The target was 4a-hydroxytetrahydrobiopterin dehydratase from Bacteroidia, or possibly one domain of it. The site of interest was a mostly helical surface that mixed hydrophobic side chains with acidic and other polar ones.

Target sequence: MNILIDQGWSEIDSKLIKNYVLTNFVEAINFINLIAESAENMDHHPDLKLYNYKNVRITLTTHSSGRITDKDIDLAKQVDQIYESMK

The binder was a nanobody of 120 residues, starting from this sequence: QLQLVESGGGLVQAGGSMRLSCAASGTSTVIVFGWHRQAPGKQRELVARIVNGLTYYDDSVKGRFTISRDNTKNTVYLQMNSLKVEDTAVYYCAALVIPEGPGEPVSDYWGQGTQVTVSS

Predicted starting complex, target first:
Amino acid sequence: MNILIDQGWSEIDSKLIKNYVLTNFVEAINFINLIAESAENMDHHPDLKLYNYKNVRITLTTHSSGRITDKDIDLAKQVDQIYESMK
Amino acid sequence: QLQLVESGGGLVQAGGSMRLSCAASGTSTVIVFGWHRQAPGKQRELVARIVNGLTYYDDSVKGRFTISRDNTKNTVYLQMNSLKVEDTAVYYCAALVIPEGPGEPVSDYWGQGTQVTVSS
């Protein structure tokens, strides 16, 4: 948890939230498609919002538990790893 | 585990063309291929990327370079046309593997690079 906060994740209302800025629209779509691959492999899915042309907001929580779980933390780490590979 | 083997670099005159190839071998499924380049004294920069058929190009190469992928050979190509002296760099093939299991990290793989030199 503290590692994710240091990486720019926010904890709000039992959700992990982070915004990303990509180079352009195509790269934002590429980012989302790679996150989808991670989500399917983990069978755990975030909320995703593409807005303002090249911005992506990721929201993570475990609805069945009503809280942040290890699945949310693991997917958040993979999302950051994907983003770093794309910079 | 993945190995990337690059080929096709060399010396070419400005205005010329060159095709780079990168073959991926190993047990991992490659989701993303990219080409990066590093000119002397500069940081490595992304040139082109292909993700499930969707392509991205840096503005400096758009309209001149084409990335393509042959899934049957697990090989990515970079066709470079209308080459400029400014395209001189070491070109690196990169691949991203998304783990299929929980708890495994996203893995980046890189080739050793191939020199492209464009002379005036």

All structures and outcomes here were computed, and none was checked by experiment. Residues are numbered sequentially along each chain, not by an antibody scheme. Every change was made in the binder, and each design was built on and compared with the best design so far, initially the starting one.

Introducing L96E in CDR3 gave looser predicted binding. Neither this design nor the starting one could be placed reliably on the target, so no contacts explained the result. Glutamate is costly to bury where a leucine used to sit, but that reason remained a guess. L96 stayed.

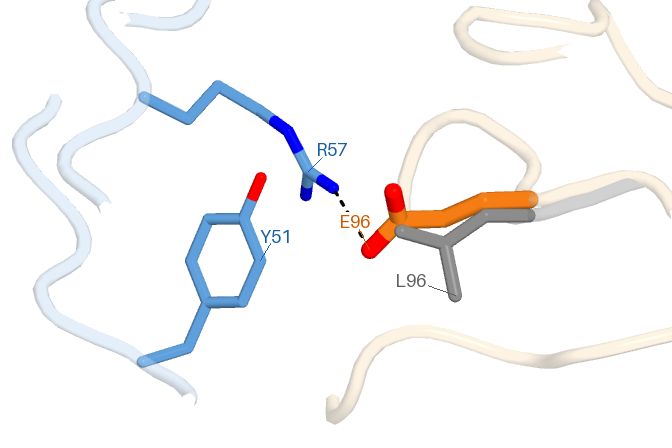
L96E near target Y51 and R57, with the old binder laid onto the new pose, the old side chain in gray, the new one in orange and target residues in blue. Here and below, any dashes link polar atoms that lie close in one sampled model; a bond that most other predictions lack is treated as absent in the text.

The Y56N variant, changed in CDR2 and modelled with the target, was seemingly a stronger binder. With tyrosine the binder's placement had been uncertain, whereas now it settled, with N56 hydrogen bonding to N24 in a target loop and resting against target V26 and E27. A smaller polar side chain may have fitted this edge of the site more easily than an aromatic ring. Y56N was carried forward.

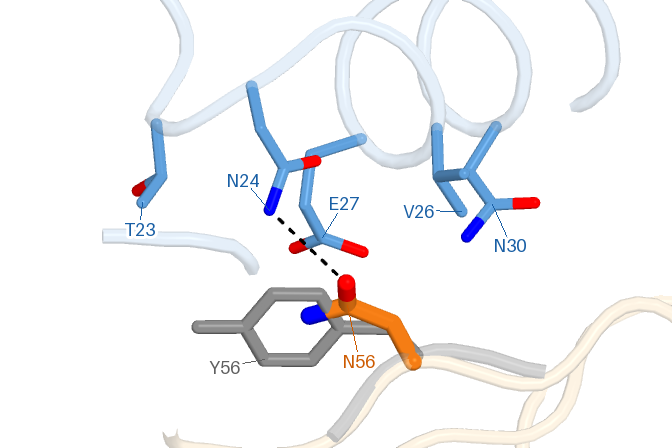
Y56N beside target T23, N24, V26, E27 and N30.

For V51I in CDR2, the computed outcome against the best design so far was negative for binding. Valine had nestled against target N30 and L34, and with isoleucine the complex no longer had a dependable arrangement. Isoleucine is only one carbon larger, which suggested that there was little spare room here. V51 stayed.

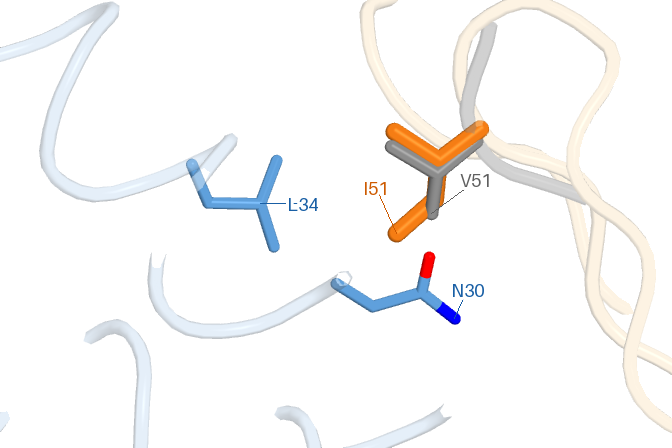
V51I beside target N30 and L34.

Next came I31S/E100K, which greatly raised the predicted affinity. In CDR1, isoleucine had lain against target L34 and E37, and serine instead formed a hydrogen bond to E37, a natural pairing of hydroxyl and carboxylate. In CDR3, position 100 only grazed target N41 before and after, although replacing a negative charge with a positive one might have suited the acidic surface. The gain could not be divided between the changes, and both were kept.

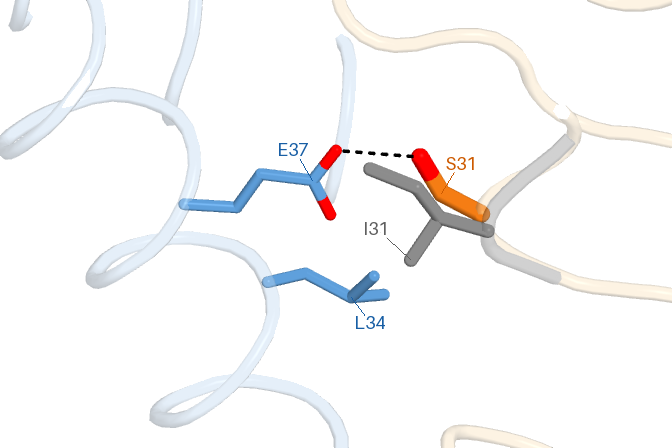
I31S beside target L34 and E37.

Following V32M in CDR1, the target was predicted to be bound far better than by the best design so far. Valine had touched target L34, while the longer, flexible methionine reached both L34 and M86, probably filling this hydrophobic patch more completely. Binder L96 also came against target L34, and binder D108 gained a hydrogen bond to target S85, though binder N56 lost touch with target V26. V32M joined the retained changes.

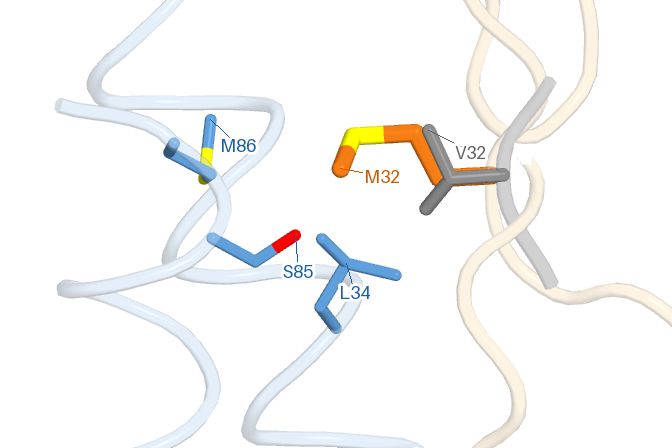
V32M among target L34, S85 and M86.

When P99L was modelled in CDR3, the stability of the complex was essentially unaffected. Proline's backbone had hydrogen bonded to target N41, which leucine merely brushed. Backbone bonds from binder E104 and V106 to target Q78 and Q81 also disappeared. New contacts may have compensated, including binder M32 against target S85 and a hydrogen bond from binder R49 to the backbone of target M86. P99 stayed.

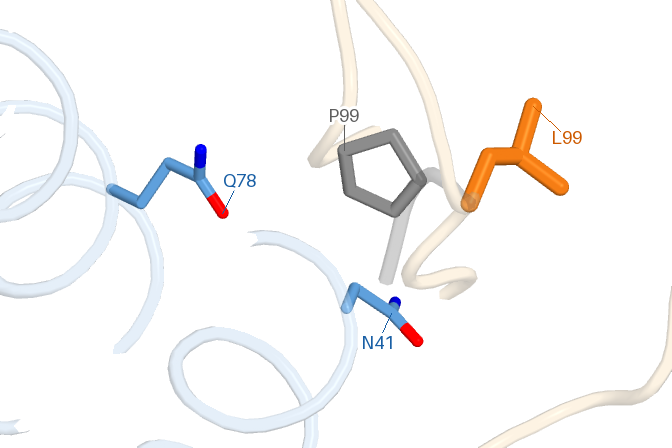
P99L with target N41 and Q78.

Introducing S31L/K100M led to much looser predicted binding. Leucine at 31 exchanged serine's hydrogen bond to target E37 for packing against L34 and E37, much like the original isoleucine. Methionine at 100 skimmed target N41 as lysine had. Covering a carboxylate with a nonpolar group was a plausible cost, but lysine's charge had gone at the same time. Neither change was kept.

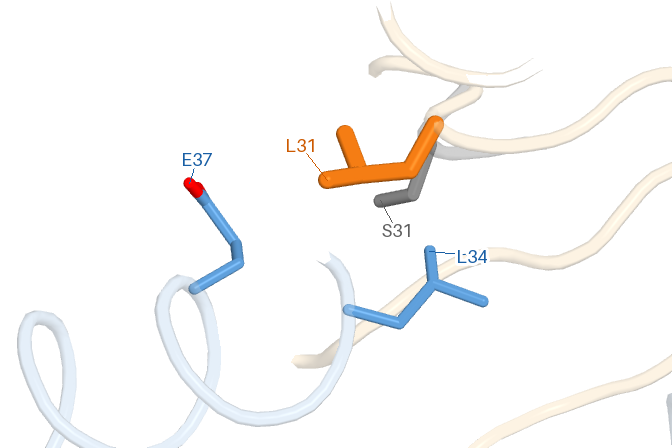
S31L beside target L34 and E37.

The N56S variant appeared no different as a binder in the modelled complex. Asparagine had hydrogen bonded to target N24 and leaned on E27, while serine hydrogen bonded to target E27 and lay against V26 and E27. Either small polar side chain could apparently find a partner here, so the bond to N24 seemed replaceable. N56 remained.

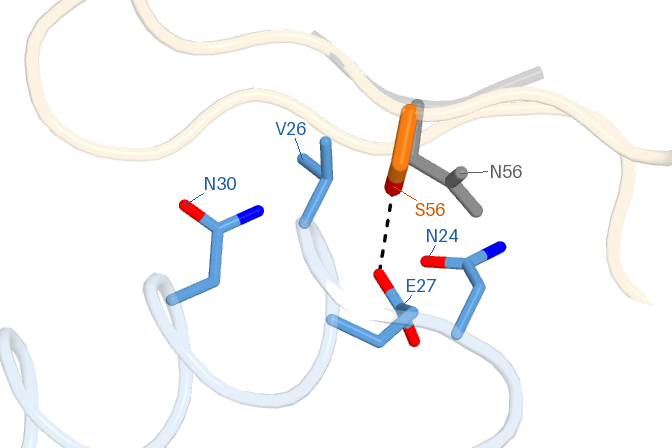
N56S with target N24, V26, E27 and N30.

Computed against the best design so far, P99Y was flat for binding. Tyrosine gave up the backbone hydrogen bond to target N41 and made only glancing contact there, while binder K100 moved into closer contact with that residue. Since leucine had also been tolerated, position 99 seemed to have room for larger side chains without profiting from them. Proline was retained.

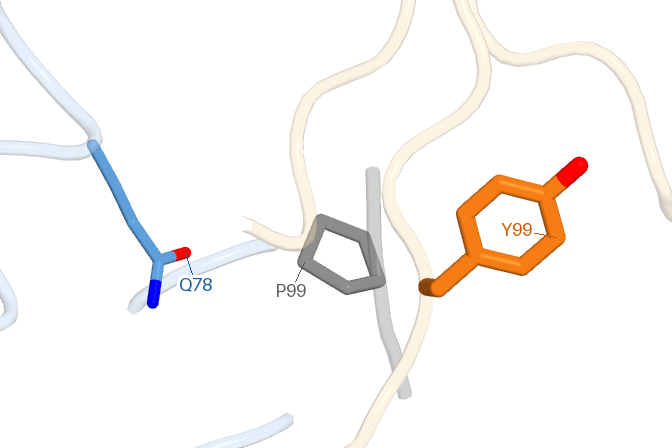
P99Y with target Q78.

Next was L54I/V106P, which neither raised nor lowered the predicted affinity appreciably. In CDR2, leucine had rested on target V26 and I29, whereas isoleucine only skimmed those residues, N30 and N33. In CDR3, proline preserved valine's packing against target Q78, Q81 and I82 but lost the backbone hydrogen bond to Q81, consistent with its lack of an amide hydrogen. Added contacts from binder M32 and R49 may have offset these losses. The pair was not adopted.

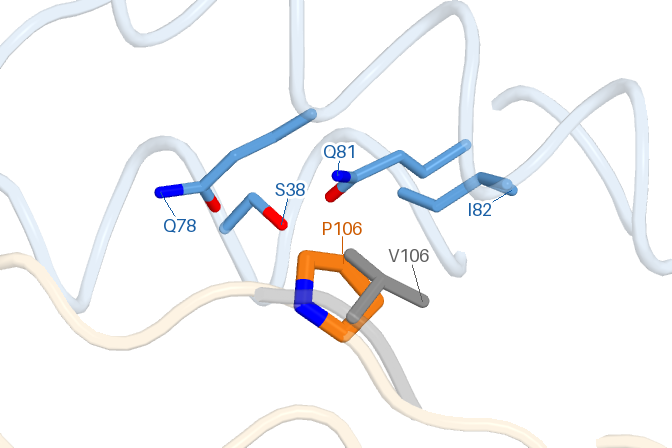
V106P among target S38, Q78, Q81 and I82.

Following K100L, the target was expected to be bound about as well as before. Both side chains made only marginal contact with target N41. This design removed the positive charge without altering any other position, and the result suggested that the charge was dispensable. It did not show whether the original glutamate had been harmful. K100 stayed.

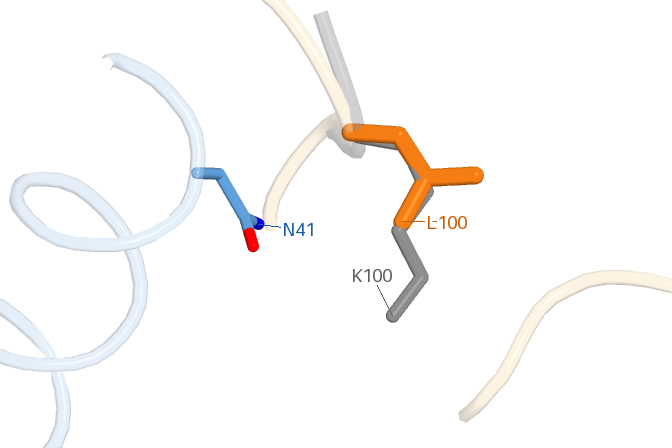
K100L beside target N41.

When N52L was modelled in CDR2, the complex was about as stable as with the best design so far. Asparagine had scarcely reached target N33, and leucine packed against it. A hydrocarbon laid against a polar amide may gain little, which would explain why closer contact brought no predicted benefit. N52 remained.

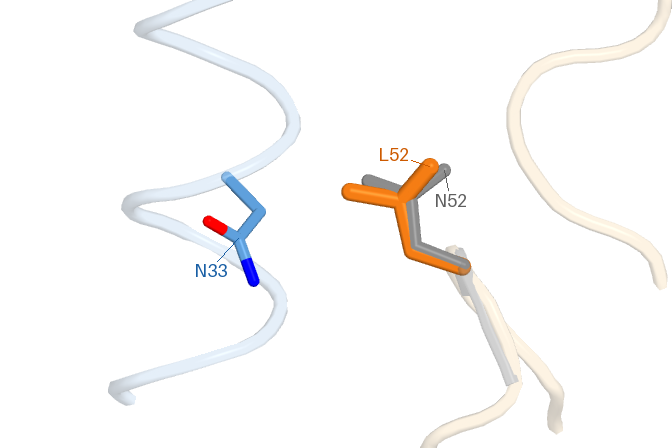
N52L beside target N33.

With R49M/K100S introduced, predicted binding became far looser. In CDR2, arginine had lain against target E27 and M86 and formed a salt bridge with E27, while methionine kept only the M86 contact. Binder D108 also lost its hydrogen bond to target S85. Serine at 100, like lysine, hardly met target N41. Given the tolerance of K100L, the missing salt bridge was the likelier cause, although R49M was not tested alone. Both changes were dropped.

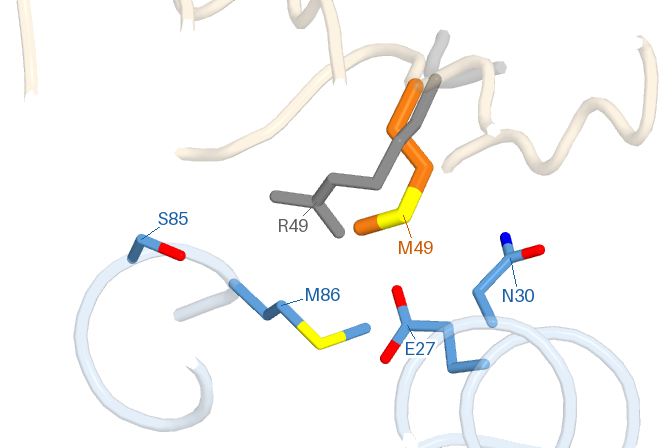
R49M among target E27, N30, S85 and M86.

The S31N/N56L variant, modelled with the target, was seemingly a weaker binder. Asparagine at 31 lost serine's hydrogen bond to target E37 and only brushed L34 and E37. Leucine at 56 lay against target V26 and E27 but could not replace the hydrogen bond to N24. Either loss could have mattered, and a new salt bridge from binder K100 to target E37 apparently did not make up the difference. S31 and N56 stayed.

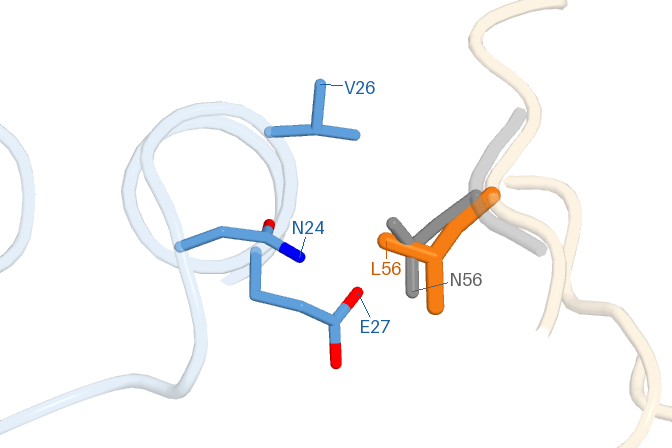
N56L with target N24, V26 and E27.

For I98Y in CDR3, the computed outcome was strongly negative for binding. Isoleucine had sat against target E37 and S38. Tyrosine kept those contacts, reached target L34 and I82, and hydrogen bonded to the backbone of L34. However, binder L96 lost contact with target S85, and binder P99 and E104 lost their backbone bonds to target N41 and Q78. Those bonds had been expendable in P99L, so crowding by the ring seemed a better explanation than their loss alone. I98 was retained.

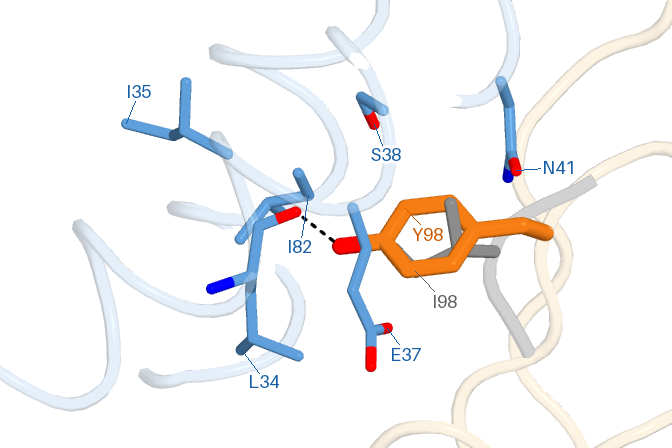
I98Y among target L34, I35, E37, S38, N41 and I82.

Then came G101N in CDR3, which left the predicted affinity about level. Glycine had lightly touched target Q78, and asparagine made no lasting contact with the target, although binder L96 gained packing against target I82. The added side chain probably faced the solvent, where it would matter little. G101 stayed.

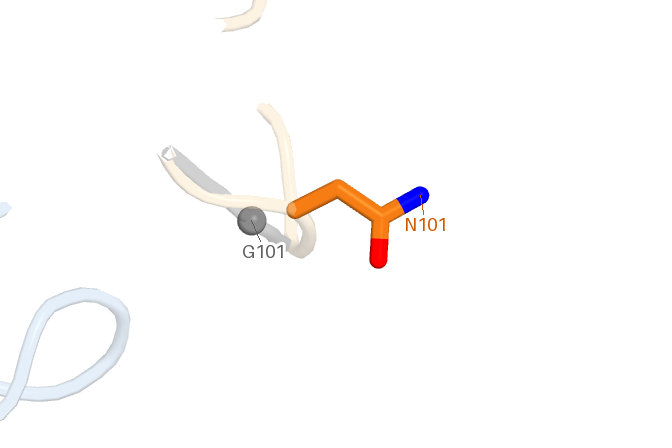
G101N, with no target residue close enough to be drawn.

Following V51S, the target was predicted to be bound less well than by the best design so far. Serine hydrogen bonded to target N30 but surrendered valine's packing against N30 and L34, and binder M32 lost contact with target M86. Together with V51I, this suggested that the position needed a nonpolar side chain of closely matched size. Valine was kept.

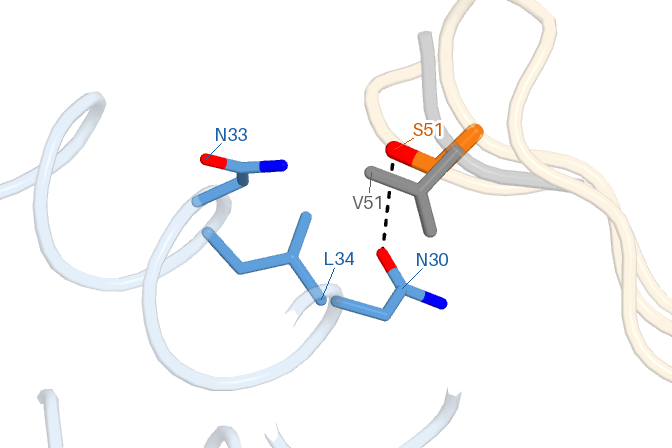
V51S with target N30, N33 and L34.

When G101R/P105L was modelled in CDR3, the stability of the complex was largely unaffected. Arginine found no steady partner where glycine had grazed target Q78, and leucine at 105 barely reached target Q81, just like proline. Binder E104 lost its backbone bond to target Q78, while binder N56 gained packing on target V26 and a hydrogen bond to E27. Both changed positions appeared peripheral, and the pair was not adopted.

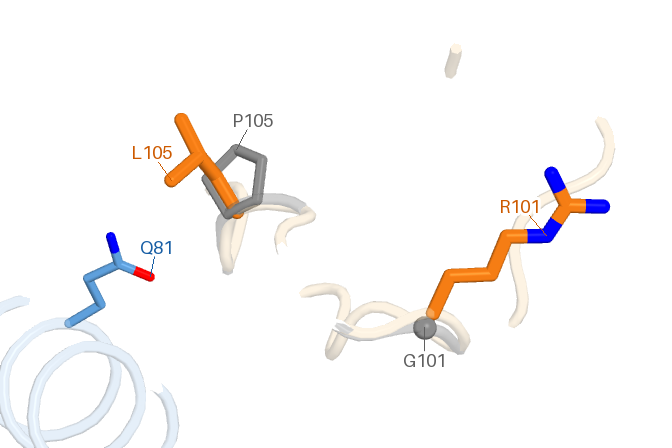
P105L and G101R with target Q81.

The best design overall carried I31S/V32M/Y56N/E100K. It was predicted to bind far better than the starting design, and its interface was modelled with confidence.

Final sequence: QLQLVESGGGLVQAGGSMRLSCAASGTSTVSMFGWHRQAPGKQRELVARIVNGLTNYDDSVKGRFTISRDNTKNTVYLQMNSLKVEDTAVYYCAALVIPKGPGEPVSDYWGQGTQVTVSS

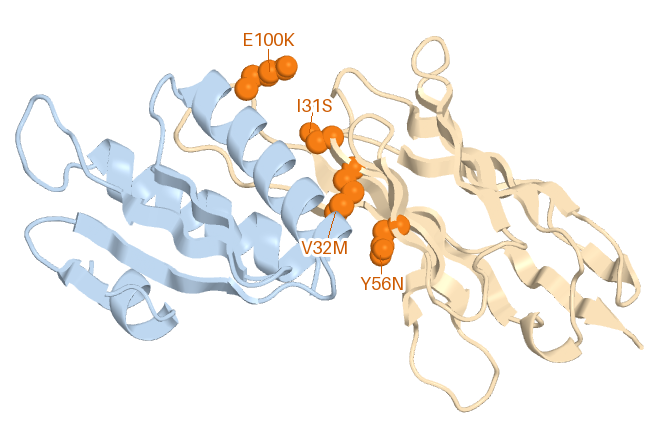
The whole final complex, with the target in pale blue, the binder in pale orange and the side chains that differ from the start as orange spheres.

The predictions favored a binder that covered target L34 and M86 with well-fitted hydrophobic side chains: a long methionine at 32, a compact valine at 51 and leucine at 96. Around that patch they favored polar partners, with serine at 31 for target E37, arginine at 49 for target E27, and asparagine or serine at 56 for target N24 or E27. The evidence for 31 and 49 came only from paired changes. Isoleucine at 98 fitted against target E37 and S38, while binder L54 and V106 supplied further nonpolar packing and binder D108 hydrogen bonded to target S85. Binder positions 52, 99, 100, 101 and 105 accepted quite different side chains with little predicted effect.

The choices to avoid, by these predictions, were tyrosine at 56 or 98, glutamate at 96, a larger or a polar residue at 51, and probably a bulkier residue at 31 or the loss of arginine at 49. An added contact was not enough by itself, and the predictions favored side chains whose size and polarity matched the surface they faced.